# Nanobody variants against a Paramecium cystatin domain-containing protein

The target is a cystatin domain-containing protein from Paramecium.

Target sequence: MNITIIVLITILLIAQGKRHIIENKMHKKQQLEGGISWESPESFHNDEDYQKAIEKARHEFHQVCHLSVDITWVRVDKVGFQIVAGVMWWLEVELSDDKVYEMKVYQELEGTFKLVECSK

Starting nanobody, numbered sequentially: QVQLVESGGGVVQPGRSLRLSCAASGFTISKRAMGWYRQAPGKQRELVASIFGSRGRTNYADSVKGRFTISRDNSKNTMYLQMNSLKPEDTAVYYCATVDGSDGPFSDFDHWGQGTQVTVSS

Computed backbone of the complex, before any changes:
Amino acid sequence: MNITIIVLITILLIAQGKRHIIENKMHKKQQLEGGISWESPESFHNDEDYQKAIEKARHEFHQVCHLSVDITWVRVDKVGFQIVAGVMWWLEVELSDDKVYEMKVYQELEGTFKLVECSK
Amino acid sequence: QVQLVESGGGVVQPGRSLRLSCAASGFTISKRAMGWYRQAPGKQRELVASIFGSRGRTNYADSVKGRFTISRDNSKNTMYLQMNSLKPEDTAVYYCATVDGSDGPFSDFDHWGQGTQVTVSS
Repeated sequence: MNITIIVLITILLIAQGKRHIIENKMHKKQQLEGGISWESPESFHNDEDYQKAIEKARHEFHQVCHLSVDITWVRVDKVGFQIVAGVMWWLEVELSDDKVYEMKVYQELEGTFKLVECSK
Repeated sequence: QVQLVESGGGVVQPGRSLRLSCAASGFTISKRAMGWYRQAPGKQRELVASIFGSRGRTNYADSVKGRFTISRDNSKNTMYLQMNSLKPEDTAVYYCATVDGSDGPFSDFDHWGQGTQVTVSS
């Protein structure tokens, strides 16, 4: 078996193991810090904190998601929140490339918002 | 300087109610993440209910939804847990806790009260 093939297989197995560890860590944290409260985006339209979370994601998603400025914001499809050391907002966002992105915005205890994660 | 003092625990029969109080000092509870946790003998500590922010955003463990209500009185800097329809499996030491958030979104709650015993038995 070629050394290049062995290295590629090892990289893939490490990546799969890291994702599994991350998923287990988040599931465990959810159990310890409370579950995610999922609701439709319409339920949040008068929610000031949600609006700030969306505004932050709209300003930062190109950088955090590593996307061209030509990709534009279309709509939020799903919203959830989790109470941690503040509030973690979980957003499923459709962008103009016809893909749905999972974005996480952290609302800090002092009221600052930060887009902390973006994945397809 | 941060202090949390729980009260209101006791021994009750199944189906009865108790109200726990958590008096806080050294910080303002209205803009903090606060939680009620419980620990039964031989089990891990688990979150029961949490409350955050000036609007009082709440979340509950599935096992207590519809039976327990978290609330607070900002004028007394006190958090409450109203526990209705108590069951033997609710028997535990109940703790109130808060977190300063310095370690990011997944910071552990790092200030805890002494705990108050709730025992539900016939």

Every structure here, and every gain, loss or lack of change in binding, is computed rather than measured.

## Design 1: V99S

What happens when the binder's Val99, in CDR3, becomes serine?

Predicted binding is much weaker. Valine rests against target Ala85, and a small polar side chain probably suits that nonpolar spot poorly. The variant cannot be placed reliably on the target, and the starting design remains the baseline.

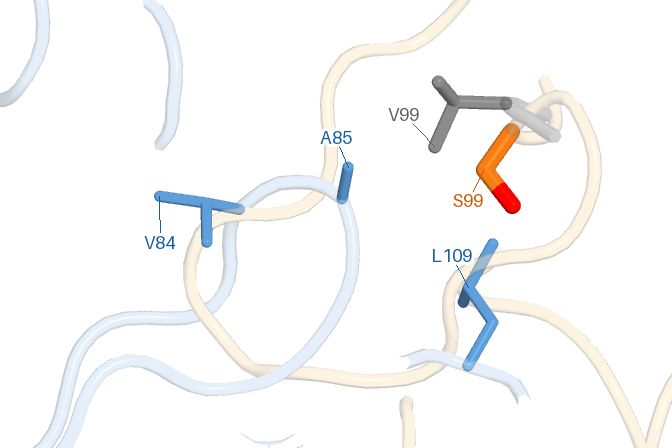
V99S overlaid on the earlier pose, with the old side chain gray, the new one orange, and target Val84, Ala85 and Leu109 blue. In every panel, a dashed line is a polar contact in that particular model; only those that persist from model to model count as bonds in the text.

## Design 2: F109N

How does asparagine compare with Phe109 in CDR3?

It comes out behind in the prediction, so phenylalanine stays. The ring lies against target Glu33, and losing its nonpolar bulk may be the cost, although the variant's contacts are too uncertain to tell.

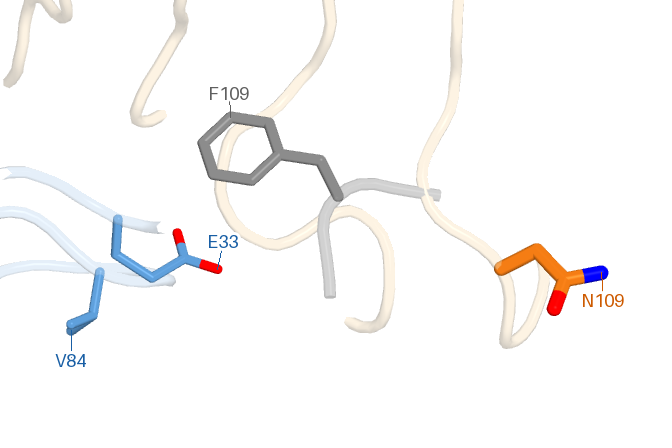
F109N overlaid on the earlier pose, near target Glu33 and Val84.

## Design 3: F106Y

What does adding a hydroxyl to Phe106 in CDR3 do?

Predicted affinity rises, and F106Y enters the baseline. Phenylalanine only grazes target Met88, whereas tyrosine hydrogen-bonds to target Glu117, suggesting that a polar group suits this location. Binder Ala33 also gains contact with target Ala85.

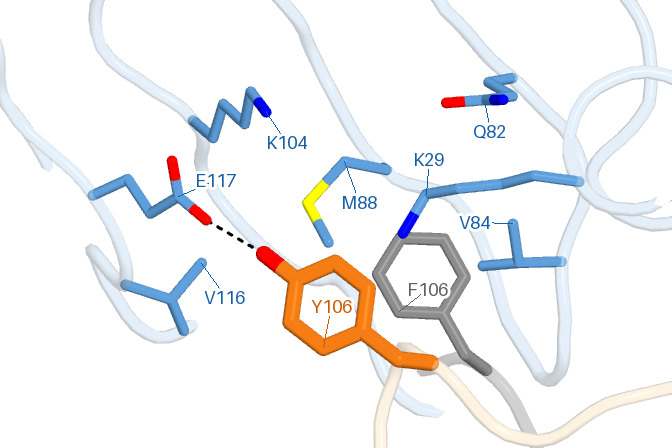
F106Y among target residues including Met88, Lys104 and Glu117.

## Design 4: R57Y/P105T

What if Arg57 in CDR2 becomes tyrosine while Pro105 in CDR3 becomes threonine?

The pair is predicted to be very damaging and is dropped. In the baseline, Arg57 forms salt bridges with target Asp47 and Asp49 and lies against Phe81 and Trp89, while Pro105 meets target Met88 and Tyr106. The variant has no dependable binding geometry, and neither mutation can be blamed alone.

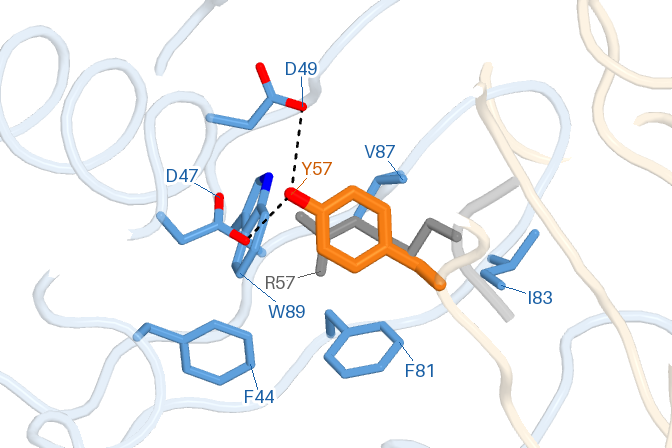
R57Y near target Asp47, Asp49, Phe81 and Trp89.

## Design 5: N59Q

Does lengthening Asn59 in CDR2 to glutamine matter?

Predicted binding is stronger, and this becomes the baseline. Asparagine hydrogen-bonds to the backbone of target Gly35 and touches Ile83. Glutamine keeps both contacts, adds hydrogen bonds to the backbone of target Phe81 and Ile83, and settles against Phe81 and Gln82. The extra methylene seems to bring the amide within reach of that strand.

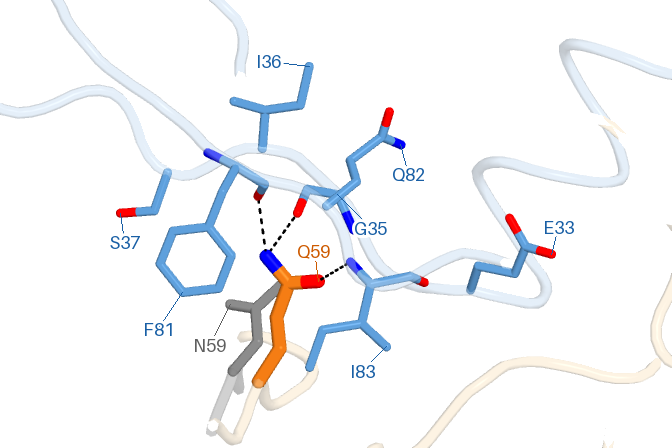
N59Q beside target Gly35, Phe81, Gln82 and Ile83.

## Design 6: R57E

What follows from reversing the charge of binder Arg57?

Predicted affinity falls sharply, so arginine stays. Its salt bridges to target Asp47 and Asp49 disappear, and glutamate puts a negative charge near Asp47, which probably repels it. The binder shifts, gaining contacts that include a salt bridge from its Arg55 to target Asp47, but losing the hydrogen bond to target Glu117.

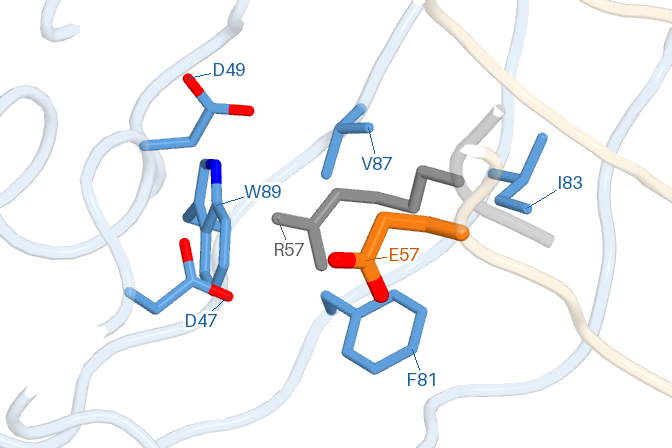
R57E with target Asp47, Asp49, Phe81, Val87 and Trp89.

## Design 7: D103G

How does the design fare with glycine in place of Asp103 in CDR3?

The mutation is predicted to be harmless but brings no gain, and the baseline is unchanged. Neither residue holds a lasting contact with the target, which may explain the indifference.

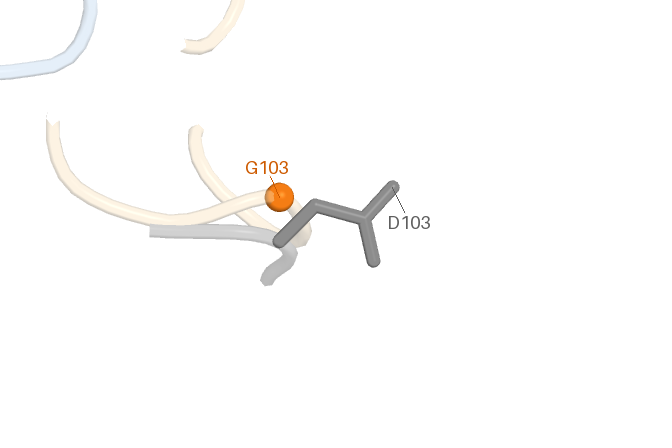
D103G, with no target residue near enough to draw.

## Design 8: R57G

What if binder Arg57 has its side chain removed?

The design comes out far behind in the prediction and is set aside. Glycine only brushes target Phe81 and Ile83, replacing neither the salt bridges nor the packing against Phe81, Val87 and Trp89. The binder moves and loses its links from Arg55 to target Asp49 and from Tyr106 to target Glu117. Merely avoiding a negative charge here appears insufficient.

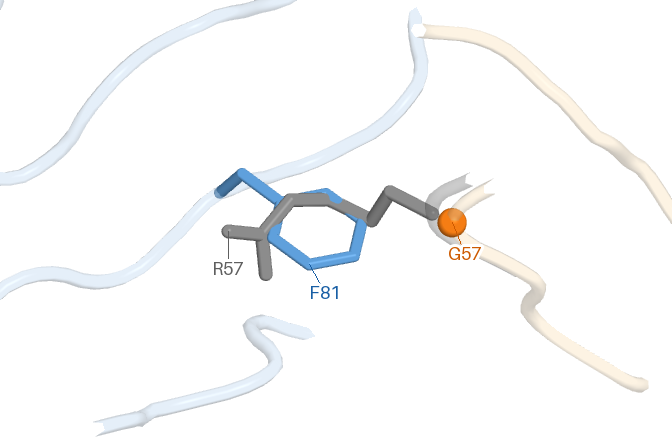
R57G near target Phe81, with the old binder overlaid on the new pose.

## Design 9: G104I

What is the effect of isoleucine at Gly104 in CDR3?

It is predicted to be very harmful, and glycine is retained. Glycine lightly touches target Ala85 and Tyr106, while the variant finds no trustworthy placement. The loop may need glycine's small size or backbone freedom.

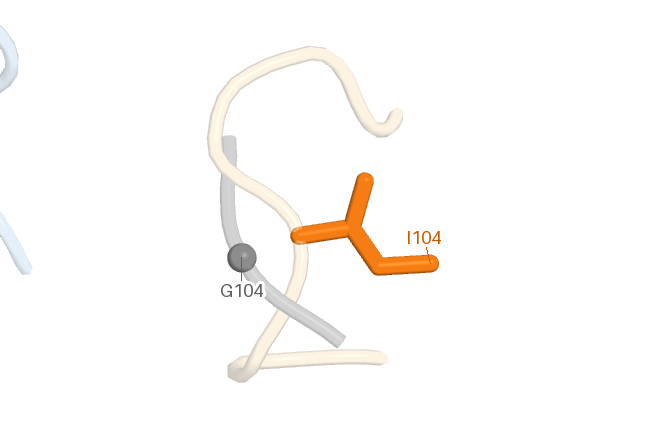
G104I, with no target residue within drawing distance.

## Design 10: G101F/Y106E

How do phenylalanine at 101 and glutamate at 106 act together in CDR3?

Predicted binding is weaker, and neither is kept. Phe101 reaches target Leu109, where glycine only skimmed Ala85. Glu106 gives up tyrosine's contacts with target Met88 and Glu117 for faint ones with Ile22, Lys25 and Lys29. The two effects cannot be separated.

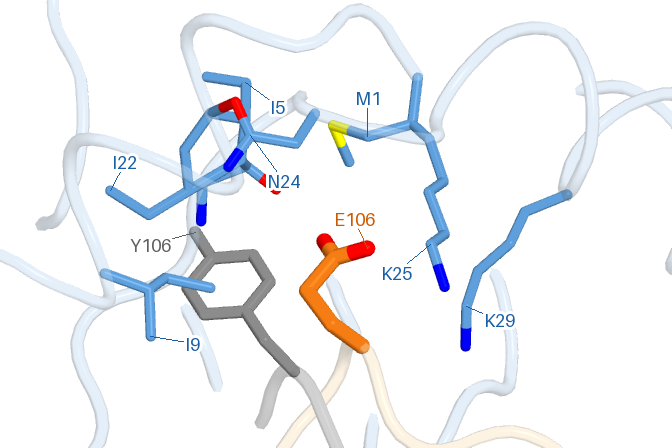
Y106E near target residues including Ile22, Lys25 and Lys29.

## Design 11: Q59N/F109D

What happens if binder Gln59 returns to asparagine and Phe109 becomes aspartate?

Predicted affinity falls steeply, leaving the baseline in place. The pair undoes the glutamine that bonds to the target strand and puts a charge where a ring grazed target Val84. Both may contribute, but the modelled complex is too uncertain to show how.

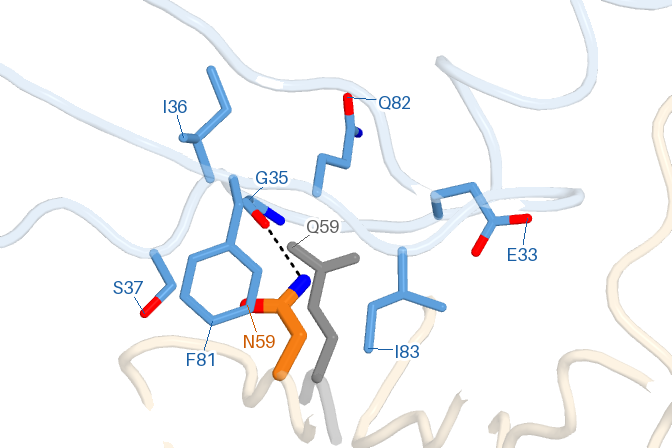
Q59N beside target Gly35, Ser37, Phe81 and Ile83.

## Design 12: D108T/F109M

What do threonine at 108 and methionine at 109 do in CDR3?

The pair is predicted to be tolerated, without benefit, and is not carried forward. Unlike the aspartate, Thr108 engages target Lys28 and Lys29. Met109 lies along target Gln30, Gln31 and Leu32, with a backbone hydrogen bond to Gln30. The binder shifts and loses its bond to target Glu117, so gains and losses may cancel.

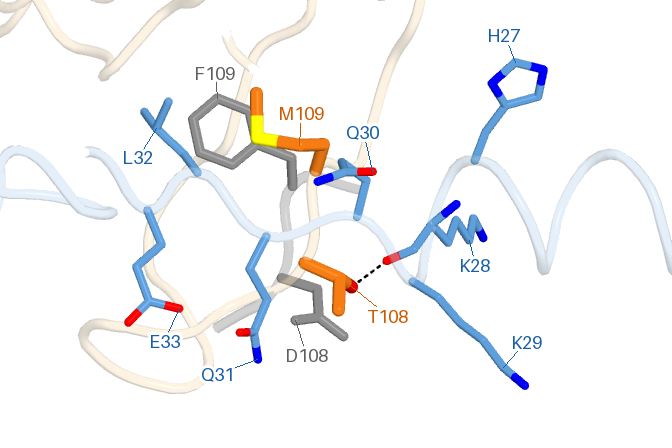
D108T/F109M along the target stretch from His27 to Glu33.

## Design 13: K31T

Does exchanging Lys31 in CDR1 for threonine make a difference?

Predicted binding is about the same, so lysine stays. Threonine sits more closely against target Leu109, but that contact brings no evident advantage.

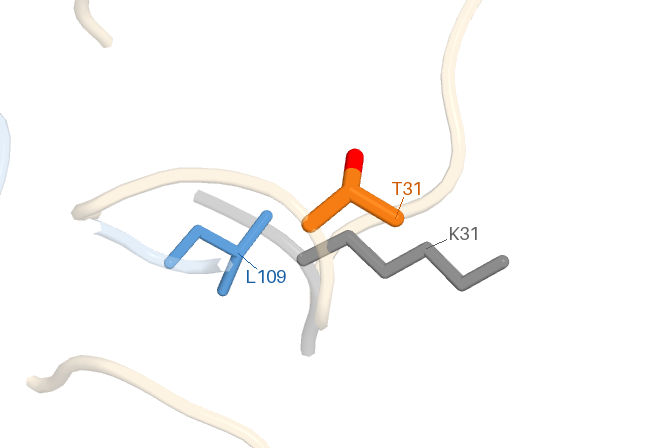
K31T next to target Leu109.

## Design 14: Y106D

How does aspartate compare with the binder's Tyr106?

It comes out roughly level in the prediction, and tyrosine remains. Aspartate trades the contacts with target Met88 and Glu117 for one with Ile22. The Glu117 hydrogen bond therefore seems dispensable, with more than one polar residue able to serve here.

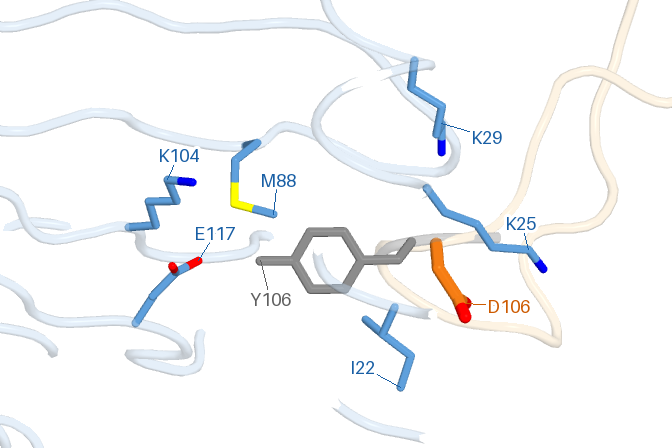
Y106D with target Ile22, Lys25, Met88 and Glu117.

## Design 15: G104Y

What if binder Gly104 becomes tyrosine?

Predicted binding is far weaker, and the mutation is discarded. No reliable arrangement replaces glycine's light contact with target Ala85 and Tyr106. Together with G104I, this suggests that the loop cannot take a bulky residue here, whether aliphatic or aromatic.

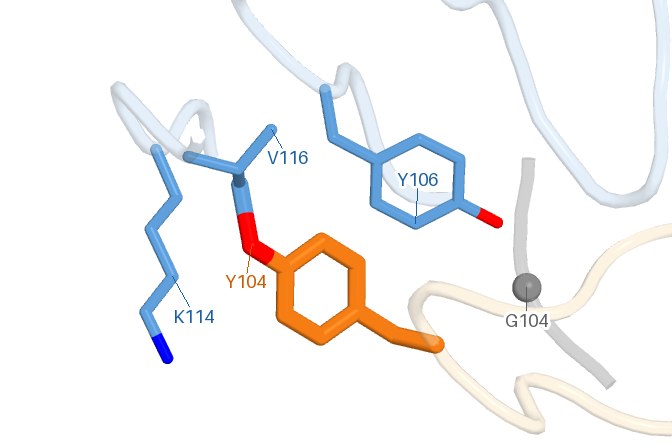
G104Y near target Tyr106, Lys114 and Val116.

## Design 16: P105F

What comes of replacing binder Pro105 with phenylalanine?

The mutation is predicted to be harmful, so proline stays. Phenylalanine still meets target Tyr106 and hydrogen-bonds to it through its own backbone, but the binder shifts and the contact with target Met88 is lost. Proline's rigidity may help hold the loop against both residues.

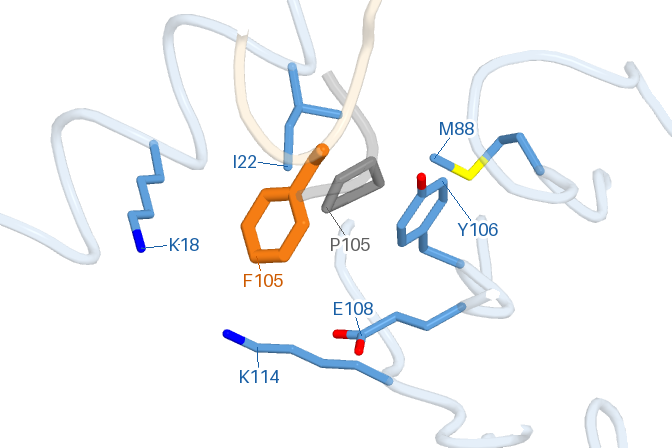
P105F among target residues including Met88, Tyr106 and Glu108.

## Design 17: G101P/D103G

How do proline at 101 and glycine at 103 combine in CDR3?

They are predicted to be advantageous, and both join the baseline. Pro101 rests on target Leu109, which glycine did not reach, and Gly103 just brushes Ala85. New hydrogen bonds link the backbone of binder Gly104 to target Tyr106, and binder Ser107 to the backbone of target Ala85. Because D103G alone is neutral, proline probably drives the gain, perhaps by shaping the loop, though the two may cooperate.

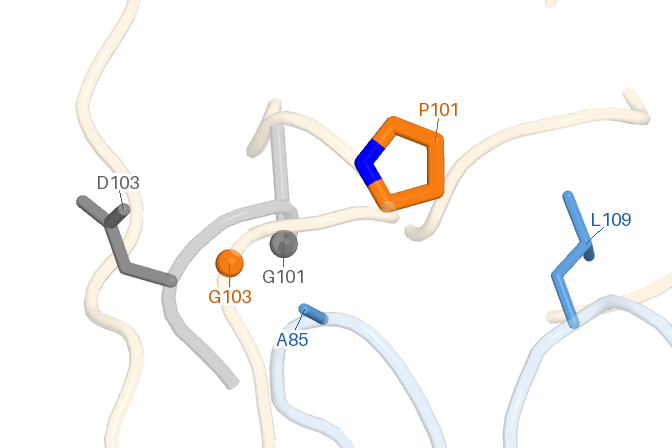
G101P/D103G beside target Ala85 and Leu109.

## Design 18: F52Y

What does a hydroxyl on Phe52 in CDR2 change?

Predicted affinity falls, and phenylalanine is kept. Tyrosine preserves the packing against target Ile83, Gly86, Val87 and Leu109 and adds a hydrogen bond to the Leu109 backbone. These local contacts do not explain the decline, although binder Arg55 loses a salt bridge with target Glu48.

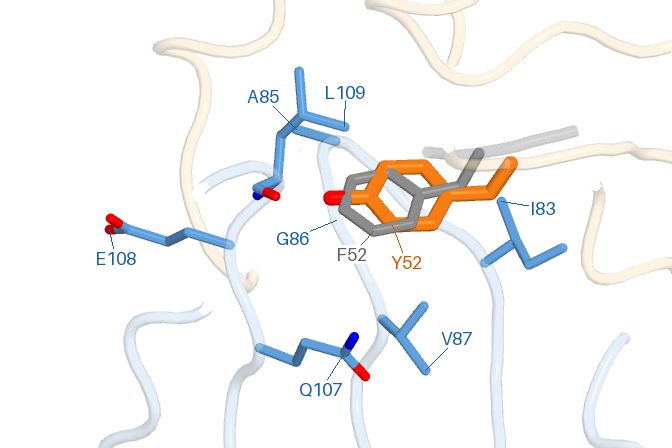
F52Y against target Ile83, Gly86, Val87 and Leu109.

## What does this target want from a binder?

Design 17 is the best overall, carrying N59Q/G101P/D103G/F106Y. It comes out far ahead of the start in the prediction, with moderate confidence in its modelled interface.

Final sequence: QVQLVESGGGVVQPGRSLRLSCAASGFTISKRAMGWYRQAPGKQRELVASIFGSRGRTQYADSVKGRFTISRDNSKNTMYLQMNSLKPEDTAVYYCATVDPSGGPYSDFDHWGQGTQVTVSS

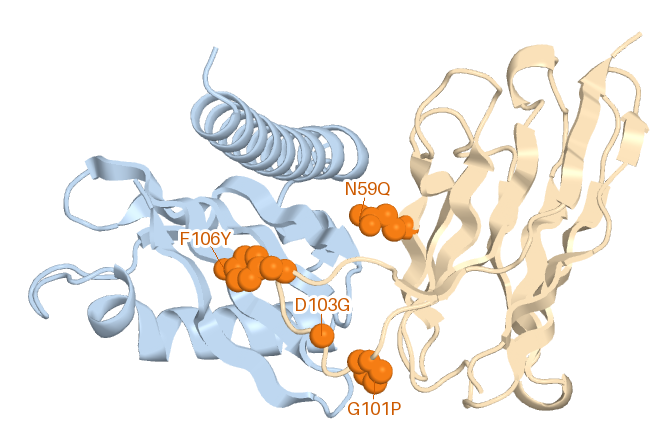
The final complex, with the target pale blue, the binder pale orange and the side chains that differ from the start as orange spheres.

The predictions favor a binder that covers the largely nonpolar target surface from Phe81 to Trp89, along with Leu109, and offers positive charge to Asp47, Glu48 and Asp49. In CDR2, that means arginines at 55 and 57 for the acidic patch, phenylalanine at 52 for packing, and glutamine at 59 to reach the strand backbone.

In CDR3, they favor valine at 99 against target Ala85, prolines at 101 and 105, and glycine at 104. Binder position 106 accepts tyrosine or aspartate, and 109 appears to prefer a sizeable nonpolar side chain, while 31 and 103 tolerate the substitutions tried.

The binder changes to avoid, by these predictions, are removing or reversing the charge at 57, adding bulk at 104, placing small polar residues at 99 or 109, and putting phenylalanine at 105 or tyrosine at 52. The last two each gain a hydrogen bond yet weaken predicted binding, so a new contact has to be judged together with the rest of the interface.